# Mutating a nanobody against a DUF3768 domain-containing protein

The starting design was a 114-residue nanobody directed at a DUF3768 domain-containing protein from Alphaproteobacteria, possibly a single domain of that protein.

Target sequence: MDEDSVTKIRQLNDHARCNFADCQIVLTRAVQKLENLDCLFTQIQQFDVFTQANDPYGEHDFGSLRFAGETIFWKIDYYDLDRRNHSPDPSDPNVTARVLTIMLGEEY

Starting nanobody: QVQLQESGGGLVQAGGSLRLSCAASGSISSIYTMGWYRQAPGKQREFVAISISSFTNYAGSVKGRFTISRDNAKNTVYLQMNSLEPEDTAVYYCNVKQLLSNYWGQGTQVTVSA

Backbone model:
């Protein structure tokens, strides 16, 4: 994947995470039971700890954080518009359905 | 099987206000995202505001002027639009997203005259 496509994917992923917009948001049942979900959502919006180790391709599609004594993972997956297969081009929002999943680290 | 009914659009002079409503009916899960998007002629649909649980967020262009609110007893979301500008002219769409389902309303026209 070339650098222009990665940059577009990162921008689309940052938009989705920072605004909780233009994506489907999935909370696992365990996450739904946590208190203070507003604070968790704010921490996910503000997440900026991307390193070569945790984000080797620079897409900003995954992160881990601590919340209420739990390890939380968030992840963006790219599907086609029918949500049956991988997106044919994750850099093109017209053919991509983004799904942001928020889960406990133990559920990954 | 969620049906969405939008209302409240219309014509208003710049600086005016409108309040949009979107009533959701049908099979609604306990966790869902309700939001507003808009589309001006010849442009792509763009994000305006979102509500999930007690959390809300806004596009930068409307922050401070628009307020999303929710009446959970009626499964209805509102968009209070203040200090309207001609650039806010668009068809406004209500959107409900659940686990694997994505529903859109029919749209309501908002026109802001100079």
């Amino acid at each position: 994947m070339d650098e222009d496509s990665v940059t577009k994917i990162r921008q689309l992923n940052d938009h989705a995470r920072c605004n909780f917009a233009d994506c489907q948001i999935v909370l696992t049942r365990a996450v739904q039971k946590l208190e203070n979900l507003d604070c968790l959502f704010t921490q996910i919006q503000q997440f900026d700890v991307f390193t070569q180790a945790n984000d080797p391709y620079g897409e900003h599609d995954f992160g881990s954080l601590r919340f209420a004594g739990e390890t939380i993972f968030w992840k963006i997956d790219y599907y086609d518009l029918d949500r049956r297969n991988h997106s044919p081009d994750p850099s093109d929002p017209n053919v991509t359905a983004r799904v942001l999943t928020i889960m406990l680290g133990e559920e990954y | 099987q969620v049906q969405l009914q939008e209302s409240g659009g219309g014509l208003v002079q710049a600086g005016g206000s409108l309040r949009l409503s979107c009533a959701a009916s049908g099979s609604i899960s306990s966790i869902y995202t309700m939001g507003w998007y808009r589309q001006a002629p010849g442009k792509q649909r763009e994000f305006v505001a979102i509500s999930i649980s007690s959390f809300t967020n806004y596009a930068g262009s409307v922050k401070g002027r628009f307020t999303i609110s929710r009446d959970n007893a009626k499964n209805t979301v509102y968009l209070q639009m203040n200090s309207l500008e001609p650039e806010d002219t668009a068809v406004y769409y209500c959107n409900v997203k659940q686990l694997l389902s994505n529903y859109w309303g029919q749209g309501t026209q908002v026109t802001v005259s100079a």

All structures and binding changes were computed, and none was measured at the bench. Residues were numbered sequentially along each chain, without an antibody numbering scheme.

The binder's CDR2 covered a hydrophobic patch, with Ile50, Ile52 and Phe55 against target Phe20 and the latter two also against Phe41. Binder Ser54 and Asn57 hydrogen-bonded to target Asp38 and Asn19, respectively. CDR3 made backbone hydrogen bonds to Gln24 on a target strand, and Ile31 of CDR1 rested on target Gln32. From the framework, Phe47 lay against target Asn19 and Ala21, and Tyr37 bonded to the backbone of target Asp22.

Each mutant was compared with the parent sequence, the best design up to that point.

## Glycine in place of Thr33

For this binder, glycine in place of Thr33 was predicted to hinder binding. This CDR1 threonine had only grazed target Ile25, and the mutant could not be placed reliably. Removing the side chain may have left a gap or loosened the loop.

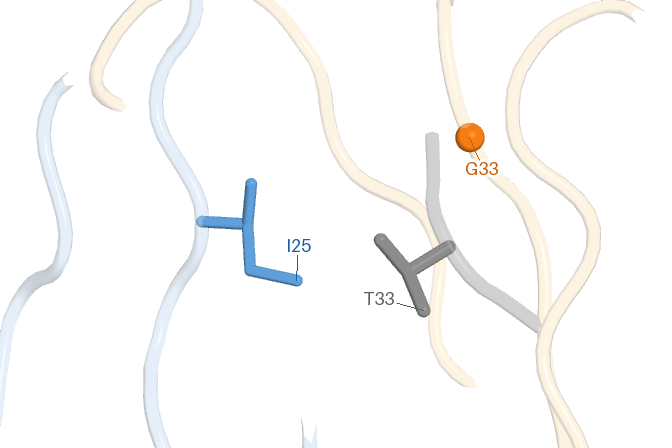
Glycine in place of binder Thr33 near target Ile25, with the old side chain gray, the new residue orange and target residues blue. Here and below, any dashes link polar atoms that lie close in one sampled model; some don't hold up in repeat predictions, and the text doesn't count them.

## Glycine in place of Ser54 and glutamine in place of Asn102

Two mutations were made together, glycine in place of Ser54 and glutamine in place of Asn102, and the predicted outcome was a decline in binding. Ser54 had hydrogen-bonded to target Asp38, whereas Asn102 in CDR3 had no consistent partner. The mutant's position was uncertain. Losing the serine hydroxyl was a plausible cause, but neither mutation was tested alone.

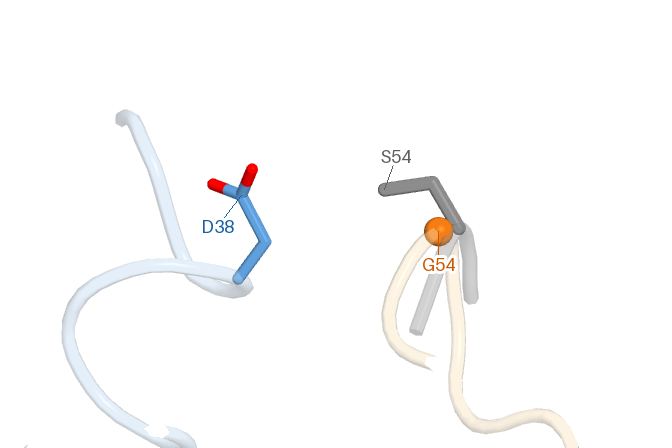
Glycine in place of binder Ser54, beside target Asp38.

## Glutamine in place of Leu100

With glutamine in place of Leu100, the computed verdict was strongly unfavorable. The CDR3 leucine had merely brushed target Gln24 and Arg83, yet the mutant had no dependable binding mode. Such light contacts did not explain so large a loss, though a polar amide may have suited the site poorly.

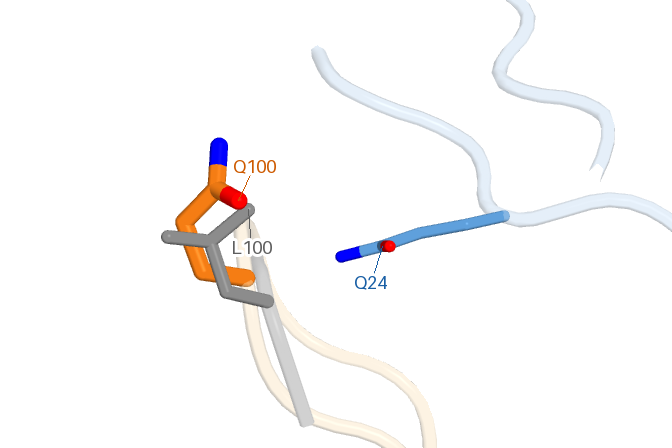
Glutamine in place of binder Leu100, near target Gln24.

## Arginine in place of Ser54 and leucine in place of Lys97

Predicted affinity fell sharply with arginine in place of Ser54 and leucine in place of Lys97. The serine had bonded to target Asp38, and the CDR3 lysine had lain against target Cys23. No trustworthy arrangement emerged. Arginine might have been too bulky, or leucine a poor substitute for a long, charged chain, but the effects could not be separated.

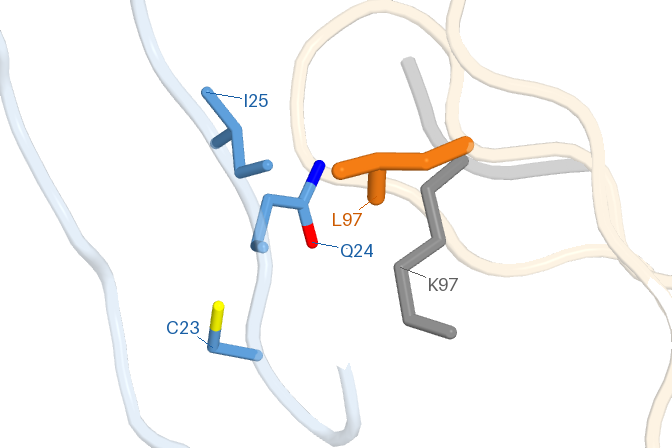
Leucine in place of binder Lys97, overlaid on the parent's pose near target Cys23, Gln24 and Ile25.

## Valine in place of Thr33

Valine in place of Thr33 was predicted to help binding. Exchanging a hydroxyl for a methyl group turned a glancing touch on target Ile25 into proper packing, although binder Gln98 lost its backbone bond to Gln24 and Leu99 left Val26. Together with the glycine result, this suggested that Ile25 favored a nonpolar side chain to rest against. The mutant became the parent sequence.

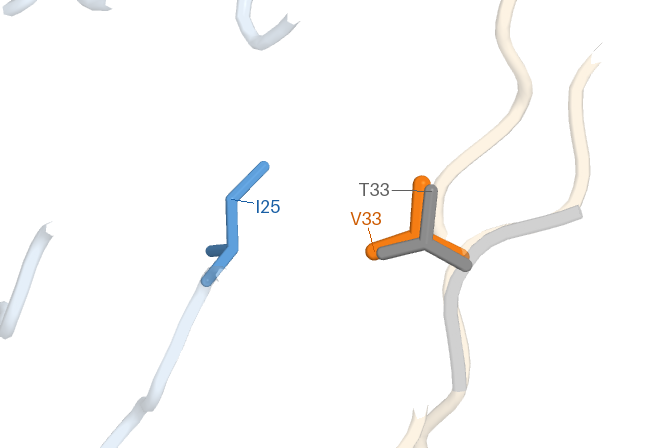
Valine in place of binder Thr33, beside target Ile25.

## Aspartates in place of Ser101 and Asn102

Aspartates were put in place of both Ser101 and Asn102 in CDR3, and the modelled outcome was an improvement. Position 101 kept its backbone hydrogen bond to target Gln24, and position 102 still only skimmed that residue. The added negative charge may have complemented nearby target Arg83, but no salt bridge appeared, and neither mutation could be credited alone. Both were carried forward.

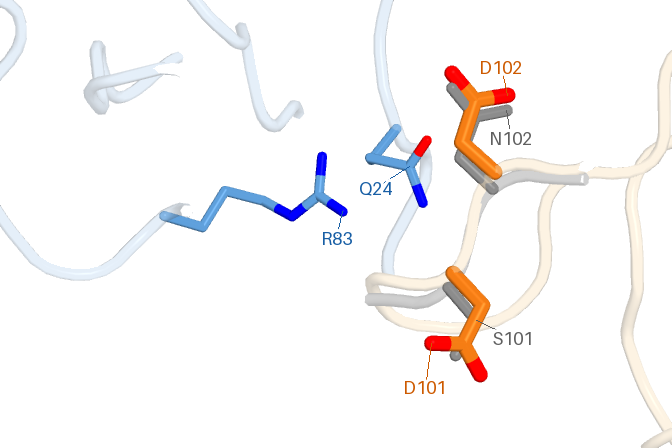
Aspartates in place of binder Ser101 and Asn102, near target Gln24 and Arg83.

## Tryptophan in place of Leu100

For tryptophan in place of Leu100, the predicted verdict was neutral. In the current parent sequence, the leucine packed against target Val99 and made a backbone hydrogen bond to Arg83. Tryptophan kept both and also leaned on Arg83. Given the glutamine result, hydrophobic character seemed to matter more than size here. Leucine was retained.

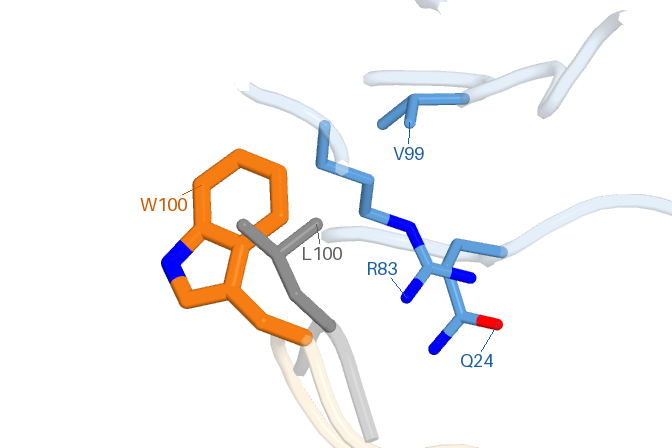
Tryptophan in place of binder Leu100, among target Gln24, Arg83 and Val99.

## Threonine in place of Phe55

Computed affinity dropped steeply with threonine in place of Phe55. The CDR2 ring had packed against target Phe20 and the helix residues Asp38 and Phe41, and without it the complex was poorly defined. A short, partly polar side chain probably could not cover this patch.

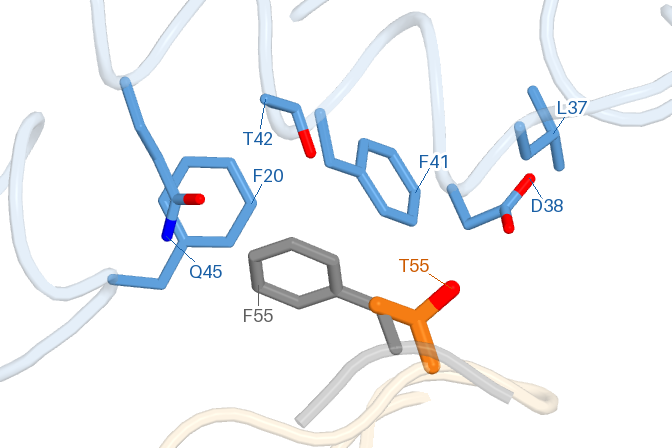
Threonine in place of binder Phe55, facing target Phe20, Asp38, Phe41 and their neighbors.

## Isoleucine in place of Phe55

Isoleucine in place of Phe55 was predicted to hinder binding severely. Again, the ring's contacts with target Phe20, Asp38 and Phe41 gave way to an unreliable model. Hydrophobicity alone appeared insufficient. Like threonine, isoleucine branches at the beta carbon, which may have fitted the loop or the helix surface badly.

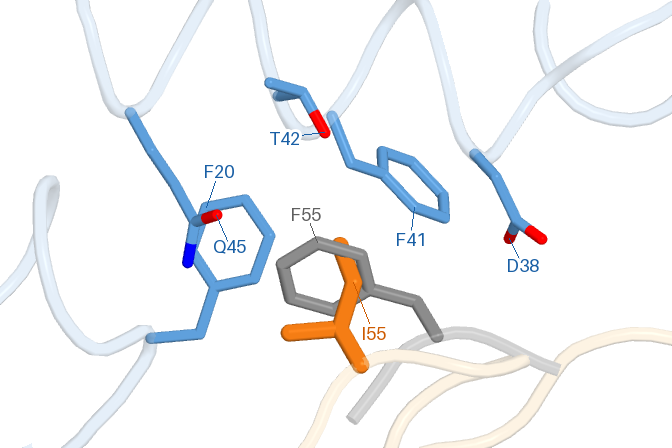
Isoleucine in place of binder Phe55, near target Phe20, Asp38, Phe41 and Gln45.

## Histidine in place of Ser54

Histidine was put in place of Ser54, with essentially no change in predicted binding. The serine by now only grazed target Asp38, as did the histidine, while binder Phe55 gained a backbone hydrogen bond to that aspartate. The position apparently had room for a larger polar residue. The parent sequence kept serine.

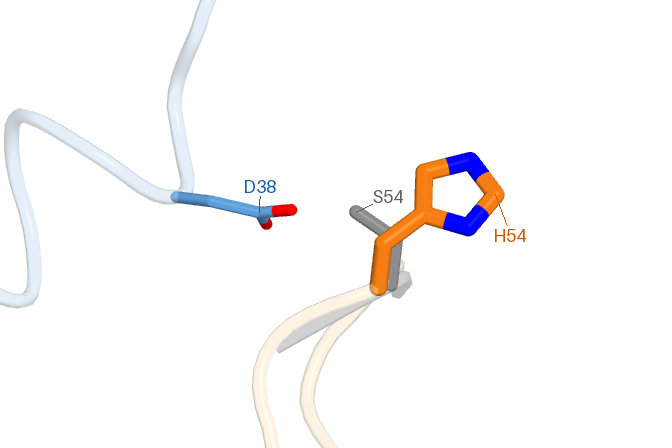
Histidine in place of binder Ser54, next to target Asp38.

## Histidine in place of Ile31

With histidine in place of Ile31, the modelled verdict was highly unfavorable. The CDR1 isoleucine had rested on target Gln32, and the mutant found no convincing placement. Glutamine offers methylene groups for packing despite its polar tip, and an aliphatic side chain may have matched them better than a polar ring.

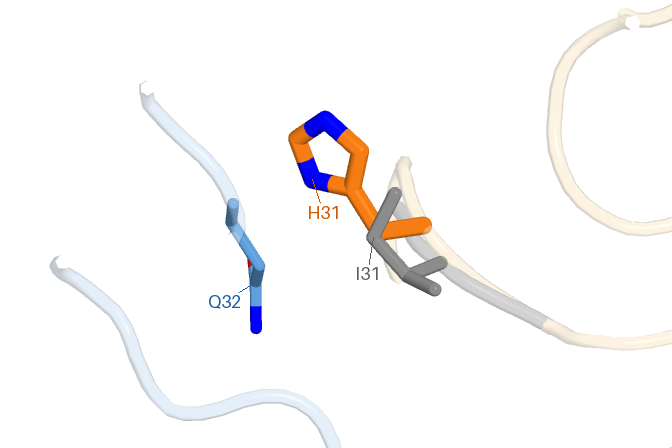
Histidine in place of binder Ile31, beside target Gln32.

## Tyrosine in place of Ile50

Expected affinity decreased greatly with tyrosine in place of Ile50. The CDR2 isoleucine had packed against Phe20 in a target loop, and the mutant's orientation was left unresolved. A long, rigid ring may have crowded that loop.

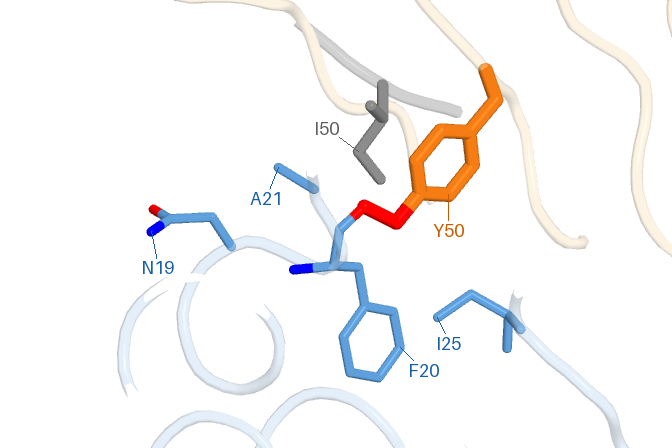
Tyrosine in place of binder Ile50, near target Asn19, Phe20, Ala21 and Ile25.

## Glycine in place of Leu99

Glycine in place of Leu99 was predicted to help binding. The hydrogen bond from this CDR3 position to target Gln24 used the backbone and survived, while binder Phe55 regained contact with target Gln45. The leucine had already stopped packing on target Val26, so removing it probably cost little and may have let the loop settle. This mutant became the parent sequence.

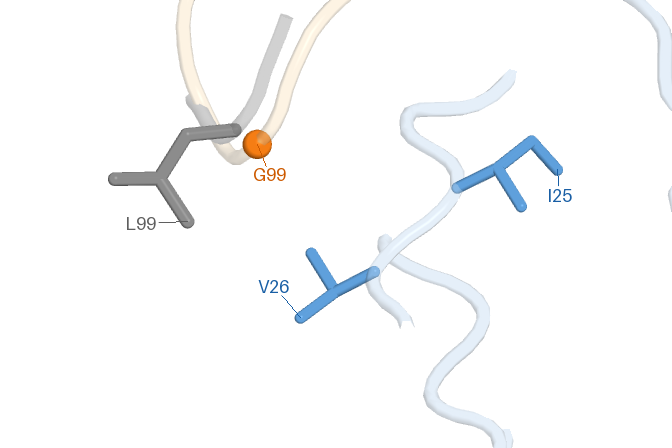
Glycine in place of binder Leu99, near target Ile25 and Val26.

## Histidine in place of Ile50

Histidine was put in place of Ile50, and the computed outcome was a large decline. Although the isoleucine now touched target Asn19 and Phe20 only lightly, the mutant could not be positioned with confidence. As with tyrosine, a ring bearing polar atoms seemed ill suited to this space.

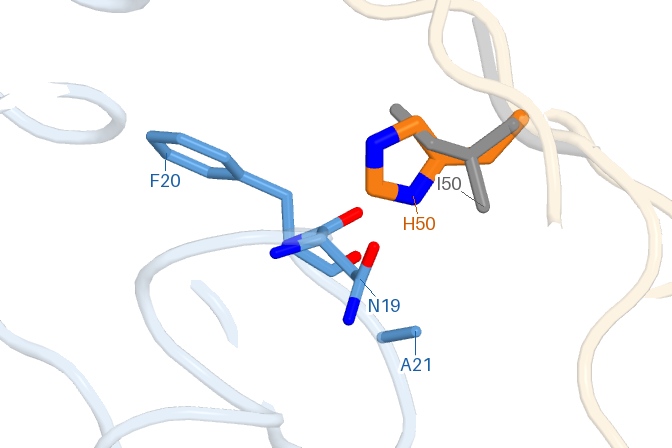
Histidine in place of binder Ile50, superimposed on the parent's pose near target Asn19, Phe20 and Ala21.

## Leucine in place of Phe55

For leucine in place of Phe55, the predicted verdict was favorable. Leucine kept the packing on target Asp38 and Phe41 but gave up Phe20 and Gln45. Binder Phe47 reached target His15, while binder Asn57 traded a hydrogen bond to Asn19 for packing there and a bond to the Cys18 backbone.

Unlike threonine and isoleucine, leucine branches at the gamma carbon, as phenylalanine does. It may therefore have preserved the fit while letting the binder shift. The mutation was carried forward.

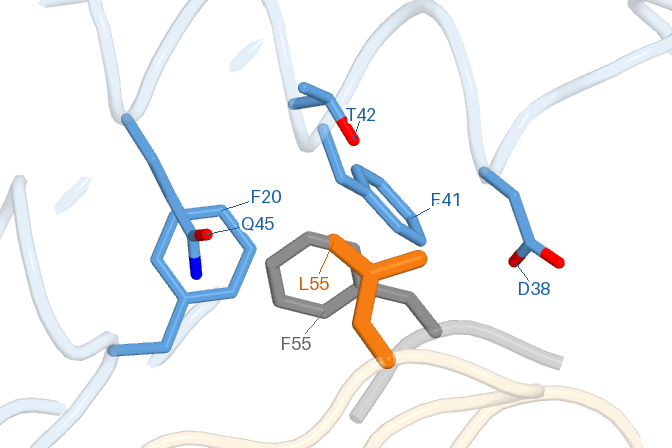
Leucine in place of binder Phe55, among target Phe20, Asp38, Phe41 and Gln45.

## Threonine in place of Lys97

Modelled affinity fell substantially with threonine in place of Lys97. Lysine had spanned target Cys23 and Gln24, whereas threonine reached only Gln24, and binder Leu100 lost packing against target Arg83. The lysine's length probably helped seat CDR3, though its charge may also have mattered. Lysine was retained.

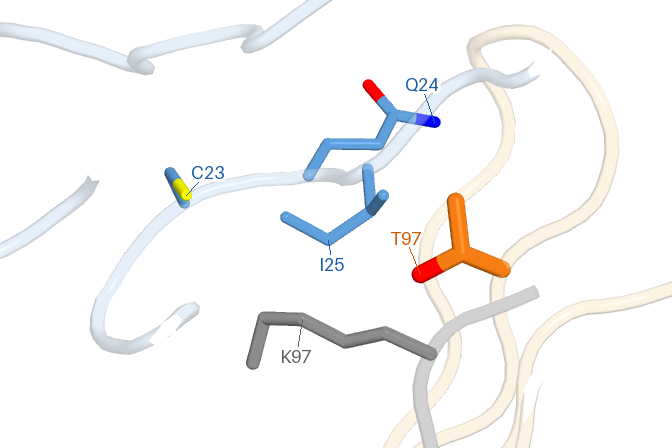
Threonine in place of binder Lys97, beside target Cys23, Gln24 and Ile25.

## The resulting design

The best design carried valine in place of Thr33, leucine in place of Phe55, glycine in place of Leu99, and aspartates in place of Ser101 and Asn102. It was predicted to bind far better than the starting nanobody, with a confidently modelled interface.

Final nanobody: QVQLQESGGGLVQAGGSLRLSCAASGSISSIYVMGWYRQAPGKQREFVAISISSLTNYAGSVKGRFTISRDNAKNTVYLQMNSLEPEDTAVYYCNVKQGLDDYWGQGTQVTVSA

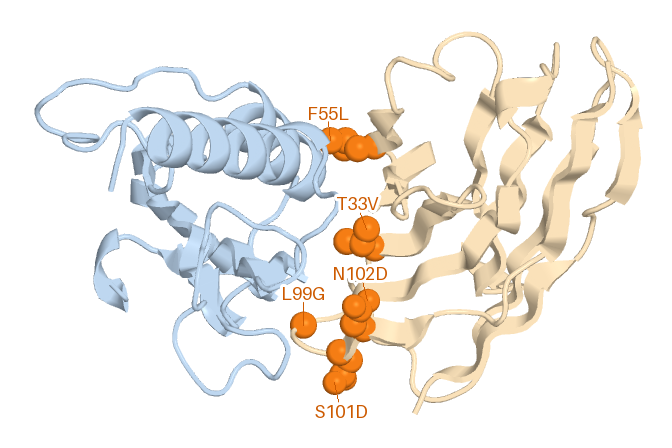
The whole final complex, with the target pale blue, the binder pale orange and the side chains that differ from the start as orange spheres.

## What this target wants from a binder

The predictions favored well-fitted aliphatic side chains: binder Ile31 against target Leu27 and Gln32, Val33 against Ile25, Ile50 against Ala21, and Leu55 against Asp38 and Phe41. Binder Ile52, never varied, covered target Phe20 and Phe41. Around these, binder Tyr37, Ser53, Ser54 and Asn57 supplied hydrogen bonds, and Phe47 added framework packing.

In CDR3, the models favored the long Lys97 across target Cys23 and Gln24, and leucine or tryptophan at position 100 against target Arg83 and Val99. Binder Gly99 and Asp101 held target Gln24 through their backbones, and the aspartates at 101 and 102 were favored as a pair.

The predictions argued against histidine at binder position 31, glycine at 33, polar rings at 50, beta-branched residues at 55, threonine at 97 and glutamine at 100. Even lightly touching residues could be costly to replace, and side-chain shape appeared to matter alongside hydrophobicity.